# Designing a minibinder for a MIP18 family-like protein

The target is a bacterial MIP18 family-like domain-containing protein.

Target sequence: MNTAVDSDLIWRTLGTIPDPEFGLSIVDLGLVYSVETNGHDIGVTMTFTSPGCPAGGMILEGTRTALAALPGAQEVRVEVVWEPPWTPERLTPEGRAHLGWQEPPPAE

Starting binder: SYSEEKMRRFRERLKKVLRAAESGEEGLEEMKRFVSSIKAEDEFDRHMKSILEKFLDYFERRLKRR

All structures and binding outcomes here are computed predictions, not measurements.

## 1. Positions 22, 47 and 55

Do the binder replacements Glu22Lys, His47Phe and Phe55Gln improve the predicted fit? No, predicted binding worsens sharply, with no reliable pose. In the parent sequence, His47 on helix 3 hydrogen-bonds to the target's Glu21, Thr49 and Ser50, which phenylalanine cannot do. Nearby, Phe55 lies against the target's Phe22, Trp86, Pro88, Leu91 and Trp101, a greasy patch that probably suits glutamine poorly. Glu22 only grazes the target.

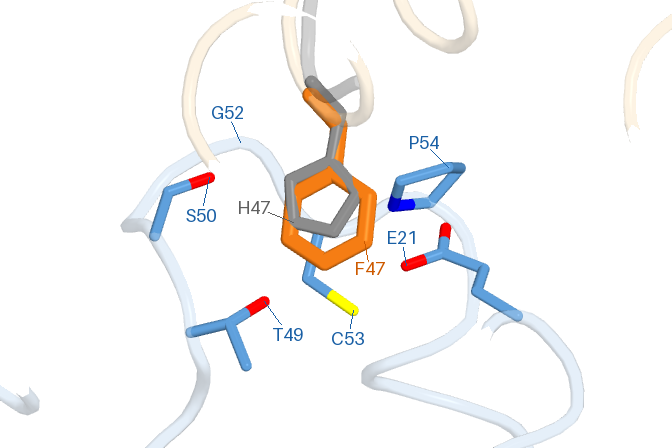
His47Phe, overlaid on the parent's pose, with the old side chain gray, the new one orange and target residues such as Glu21, Thr49 and Ser50 blue. In every panel, a dashed line is a polar contact in that particular model; the discussion ignores those that don't recur across predictions.

## 2. Positions 55 and 62

Is the Phe55Tyr, Arg62Asn mutant worth synthesizing for tighter binding? No, it is predicted to bind far worse, and its placement is uncertain. Tyrosine may force a hydroxyl into the hydrophobic patch, while the short, neutral asparagine cannot keep Arg62's salt bridge to the target's Glu103.

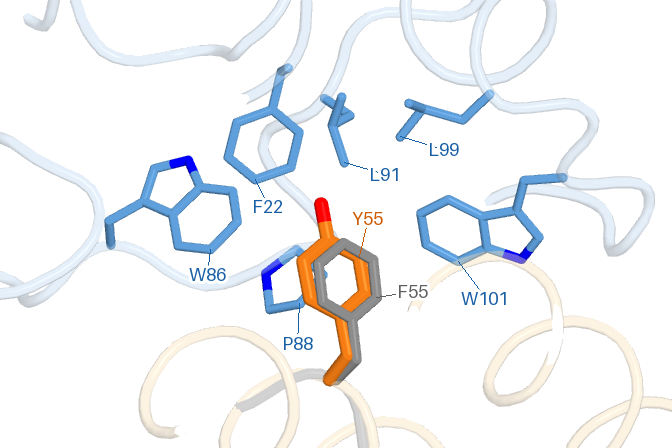
Phe55Tyr, overlaid on the parent's pose, among the target's Phe22, Trp86 and Trp101.

## 3. Positions 2 and 54

What happens to affinity with Tyr2Asn and Lys54His? Predicted affinity falls, and no dependable pose emerges. Tyr2, in the binder's opening loop, covers the target's Glu21, Pro54 and Ala55, while Lys54 lies along the target's Ser50 and Trp86. Both new side chains are shorter and may cover less surface.

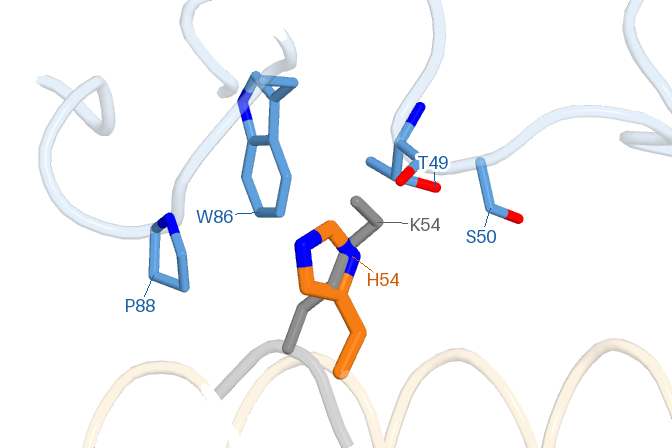
Lys54His near the target's Ser50 and Trp86.

## 4. Positions 10, 18 and 47

If the budget covers only improved binders, does Phe10Val, Leu18Pro, His47Asn qualify? It doesn't; predicted binding goes down, without a clear pose. On helix 1, Phe10 meets the target's Glu21 and Phe22, and Leu18 meets its Leu99 and Trp101. Valine offers less surface, proline tends to break helices, and asparagine may not reach His47's partners.

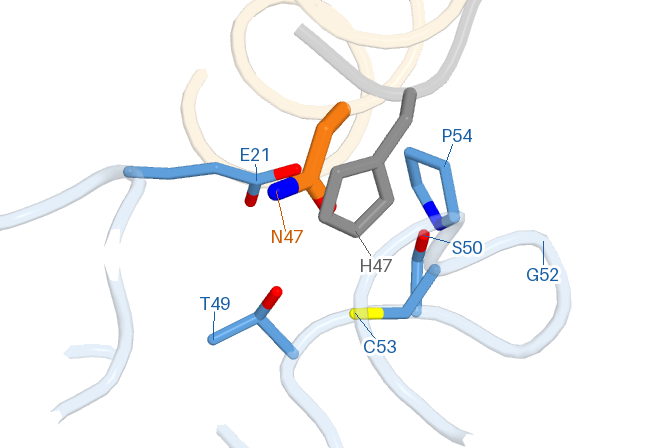
His47Asn, overlaid on the parent's pose, near the target's Glu21, Thr49 and Ser50.

## 5. Positions 55 and 62

With Phe55Val and Arg62Tyr, does the binder become less sticky? Yes, much less in the prediction, which cannot place it reliably. Valine is hydrophobic but probably too small to span Phe55's patch, and tyrosine lacks the charge to pair with the target's Glu103.

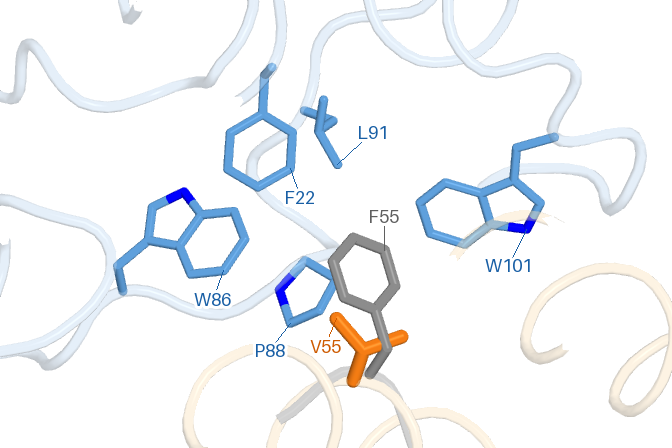
Phe55Val, overlaid on the parent's pose, facing the target's Phe22, Trp86 and Trp101.

## 6. Positions 10 and 18

Do Phe10Trp and Leu18Met improve complementarity? No, modelled binding is far worse and the pose unresolved. Both remain hydrophobic, so shape may matter: tryptophan could crowd the target's Phe22, and flexible methionine could sit less snugly against its Leu99 and Trp101.

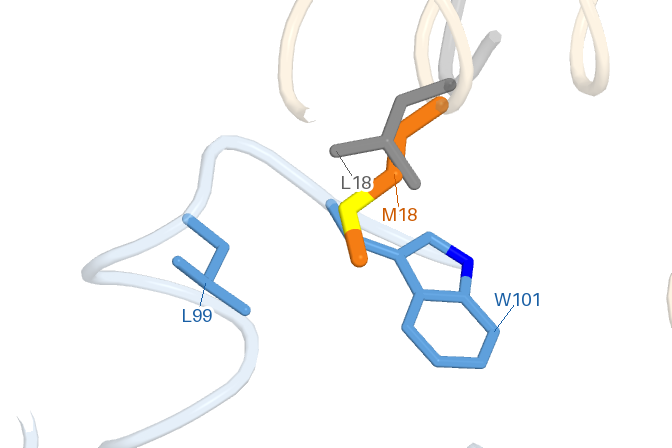
Leu18Met beside the target's Leu99 and Trp101.

## 7. Positions 54 and 58

Would Lys54Phe with Tyr58Val be worth making? No, it is expected to bind far worse, with no trustworthy pose. A rigid ring may fit poorly where lysine's flexible chain follows the target's Ser50 and Trp86. Valine also shrinks a side chain that meets the target's Pro88, Glu89 and Trp101, though that need not be the cause.

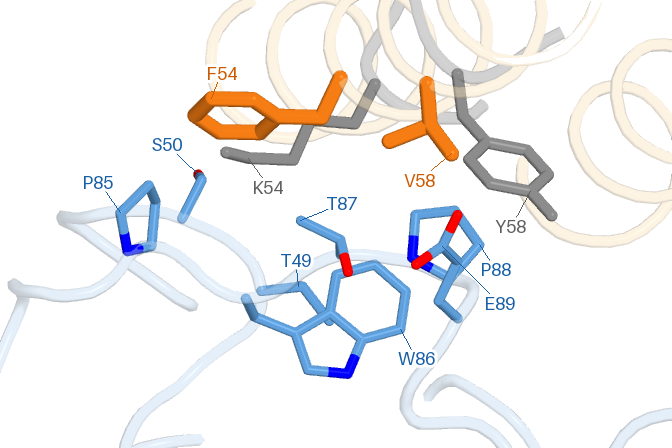
Lys54Phe and Tyr58Val near the target's Ser50, Trp86, Pro88 and Glu89.

## 8. Positions 51 and 55

How does affinity respond to Ile51Gln and Phe55His? Computed affinity falls steeply, leaving the pose in doubt. Ile51 rests on the target's Phe22 and Thr49, one helical turn from Phe55. Making both positions polar probably weakens the hydrophobic cover over the target's Phe22.

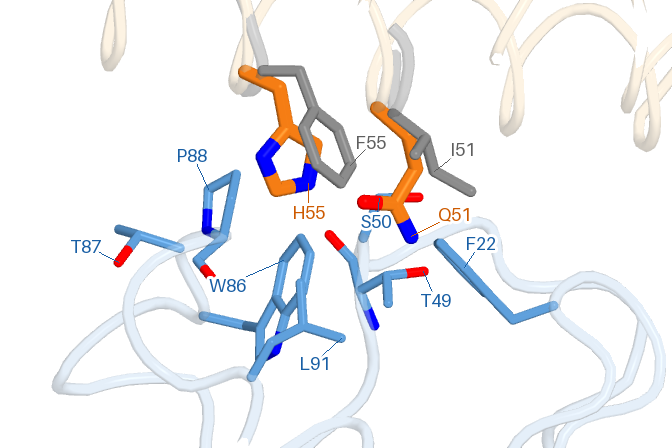
Ile51Gln and Phe55His, overlaid on the parent's pose, near the target's Phe22, Thr49 and Trp86.

## 9. Positions 18, 51 and 59

Does Leu18Ile, Ile51Met, Phe59Leu earn a place in the budget? It doesn't; predicted binding drops, and no firm pose is found. Leucine removes the ring that Phe59 sets against the target's Trp101, and methionine may be too long beside the target's Phe22. Leu18Ile changes branching but not size.

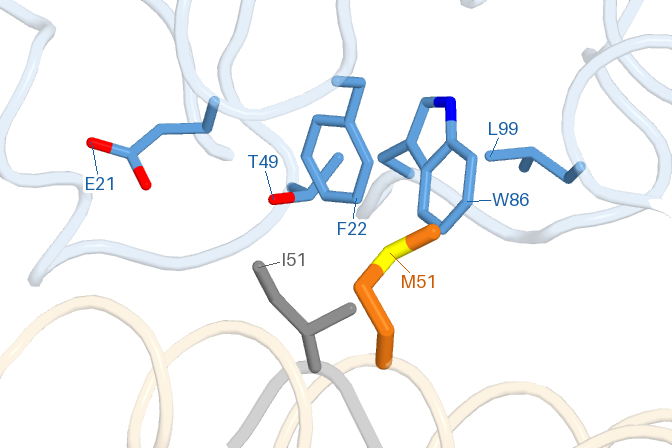
Ile51Met near the target's Phe22 and Thr49.

## 10. Positions 31 and 44

Do Met31Gln and Phe44Gln make the binder less sticky? No, it is predicted to become stickier, and this mutant becomes the parent sequence. Position 31, on helix 2, has no steady target contact either way, and position 44 only brushes the target's Glu21 and Pro54 before and after. His47 gains packing against that Glu21, while Phe55 loses the target's Leu91. These shifts do not clearly explain the gain.

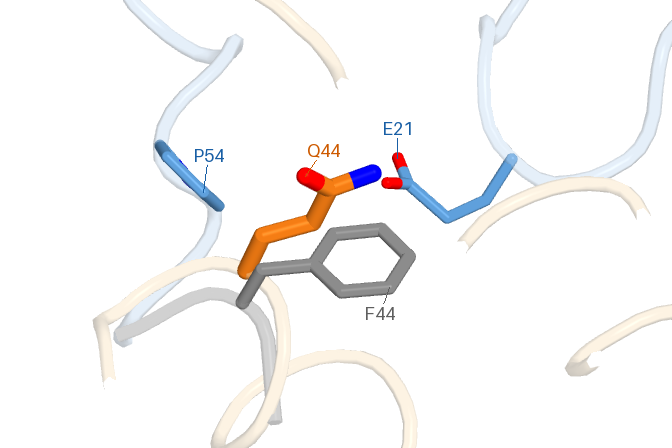
Phe44Gln near the target's Glu21 and Pro54.

## 11. Positions 21 and 48

Do Ala21Gly and Met48Leu give a better fit? No, predicted binding is essentially unchanged, so neither is kept. The binder's position 21 stays off the interface, and leucine leans on the target's Glu21 as methionine does. The binder's Glu22 gains a hydrogen bond to the target's Gln102 backbone, perhaps offset by His47 losing its bond to the target's Thr49.

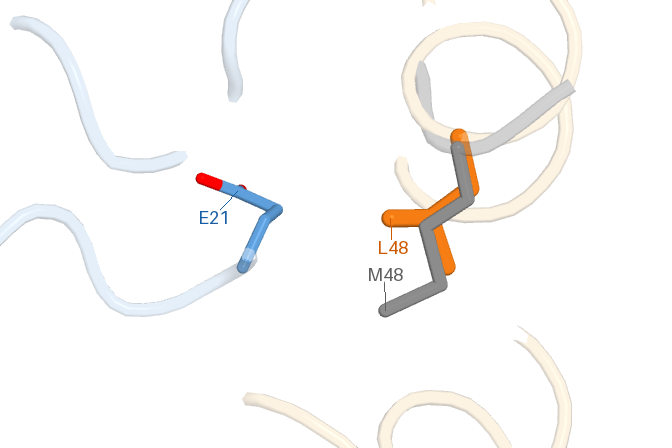
Met48Leu beside the target's Glu21.

## 12. Positions 7, 22 and 51

Is Met7Ala, Glu22Asn, Ile51Val worth synthesizing? Yes, likely so: predicted binding improves, and all three enter the parent sequence. Asn22 hydrogen-bonds to the backbone of the target's Gln102, which glutamate only grazed. Val51 keeps isoleucine's contacts with the target's Phe22 and Thr49, while Ala7 largely gives up the target's Pro20. Tyr2 shifts its hydrogen bonding to the backbone of the target's Pro20 and Glu21. The smaller side chains may let the binder settle better, but no replacement can be credited alone.

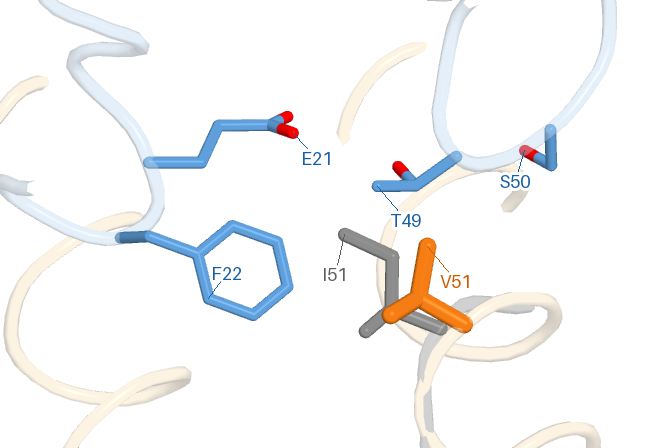
Ile51Val against the target's Phe22 and Thr49.

## 13. Positions 14, 55 and 62

What do Leu14Thr, Phe55Tyr and Arg62Lys do to affinity? Predicted affinity plunges, with no convincing pose. Leu14 touches the target's Phe22 and Leu99, so threonine and tyrosine both bring hydroxyls to hydrophobic surface. Arg62 now merely skims the target's Trp101, making its replacement a less likely cause.

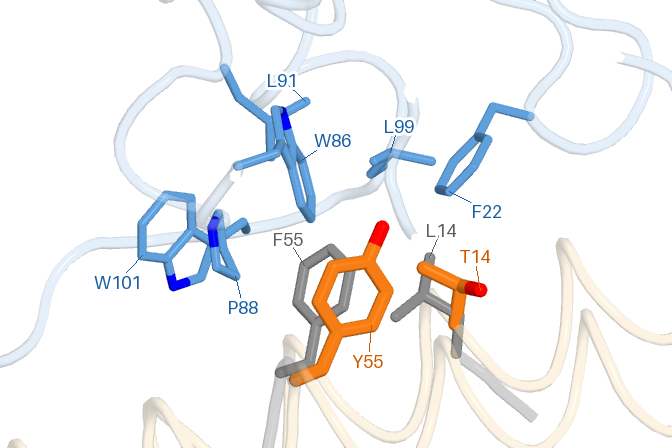
Leu14Thr and Phe55Tyr near the target's Phe22, Leu99 and Trp101.

## 14. Positions 2, 45 and 48

On a budget reserved for improvements, does Tyr2Phe, Asp45Glu, Met48His qualify? It qualifies; predicted binding goes up, giving a new parent sequence. His48 keeps methionine's packing against the target's Glu21 and adds a hydrogen bond. Gln44 now bonds to that glutamate too, while His47 stops doing so. Phe2 still covers the target's Pro20 and Glu21, but loses tyrosine's hydrogen bonds and its contact with the target's Pro54 and Ala55. Position 45 makes no steady contact. Better polar pairing around the glutamate may explain the gain.

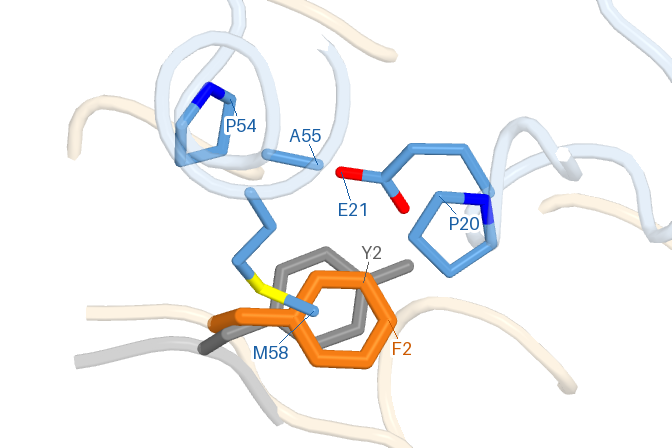
Tyr2Phe near the target's Pro20, Glu21 and Pro54.

## 15. Positions 38, 58 and 66

Is the Ile38Leu, Tyr58Val, Arg66Gln mutant less sticky? No, it is predicted to be about equally sticky, and the parent sequence stays. Loop positions 38 and 66 remain off the interface. Val58 keeps the target's Pro88 and Glu89 but loses its Trp101, while Arg62 gains a possibly compensating salt bridge to that Glu89. The ring at position 58 seems dispensable here.

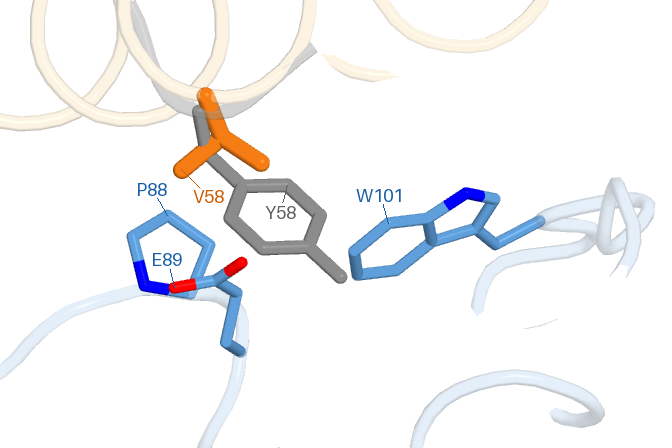
Tyr58Val near the target's Pro88, Glu89 and Trp101.

## 16. Positions 10, 54 and 55

Do Phe10Arg, Lys54Gln and Phe55His improve the match to the target? No, computed binding deteriorates greatly, and the pose is unreliable. Both phenylalanines touch the target's Phe22, which charged or polar substitutes probably cover poorly. Glutamine also shortens the chain lying along the target's Thr49, Ser50 and Trp86.

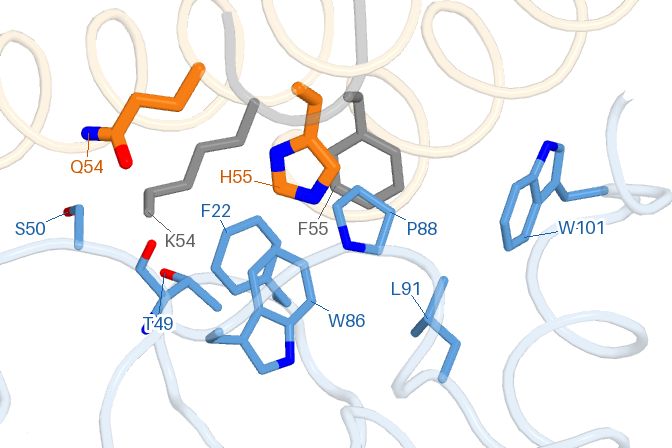
Lys54Gln and Phe55His near the target's Phe22, Ser50 and Trp86.

## 17. Positions 18 and 38

Is Leu18Ile with Ile38Leu worth making for tighter binding? Probably not; predicted binding looks unchanged, and neither is kept. Ile18 meets the target's Leu99 and Trp101 as leucine does, and position 38 still has no steady contact. This suggests Leu18Ile was not the main problem in mutant 9.

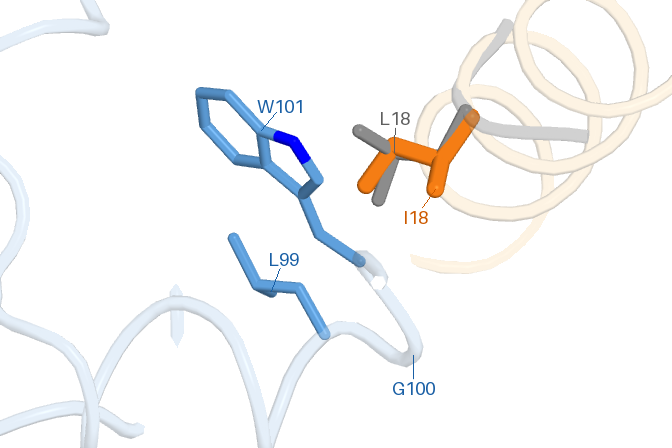
Leu18Ile beside the target's Leu99 and Trp101.

## 18. Positions 2, 43 and 55

What happens to affinity with Phe2Gln, Glu43Asp and Phe55Arg? Predicted affinity falls sharply, without a dependable pose. Arginine would bring charge into the hydrophobic patch, and glutamine removes the ring over the target's Pro20 and Glu21. Glu43 has only glancing contacts, so it probably matters less.

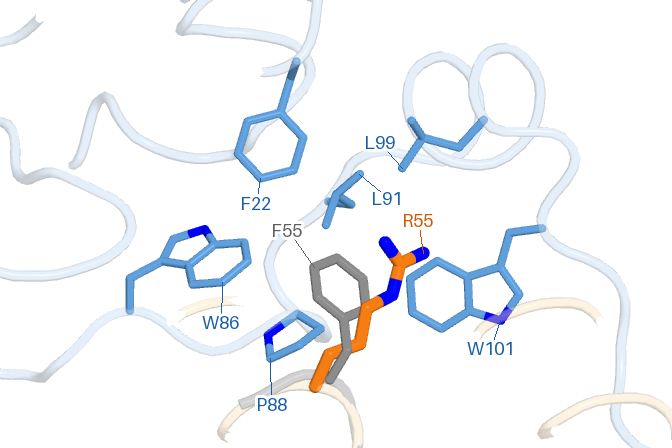
Phe55Arg, overlaid on the parent's pose, among the target's Phe22, Trp86 and Trp101.

## What this target wants

The best design is mutant 14, which includes the replacements from mutants 10 and 12. It is predicted to bind far better than the starting binder, with a confidently modelled interface.

Final sequence: SFSEEKARRFRERLKKVLRAANSGEEGLEEQKRFVSSIKAEDEQERHHKSVLEKFLDYFERRLKRR

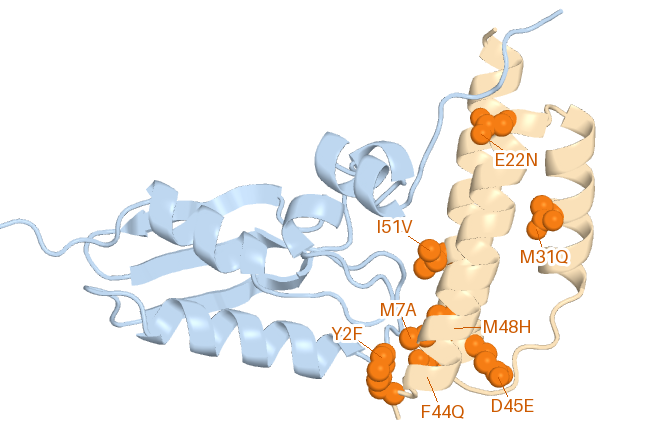
The final complex, with the target pale blue, the binder pale orange and side chains that differ from the start as orange spheres.

The predictions favor hydrophobic cover over the target's Phe22, Trp86, Leu99 and Trp101. On the binder, that means phenylalanine at 10, 55 and 59, leucine at 14, leucine or isoleucine at 18, and compact valine at 51. Every mutant replacing Phe55 fares far worse, although each also carries other replacements.

Around the target's Glu21, they favor hydrogen-bonding side chains, the binder's Gln44 and His48, with a ring at position 2. The binder's Arg11 bonds to the backbone there, and its His47 to the target's Thr49 and Ser50. Flexible lysine seems to suit binder position 54, while 58 can accept valine. They argue against proline within helix 1, replacing His47, and adding polarity, charge or extra bulk at the hydrophobic patch.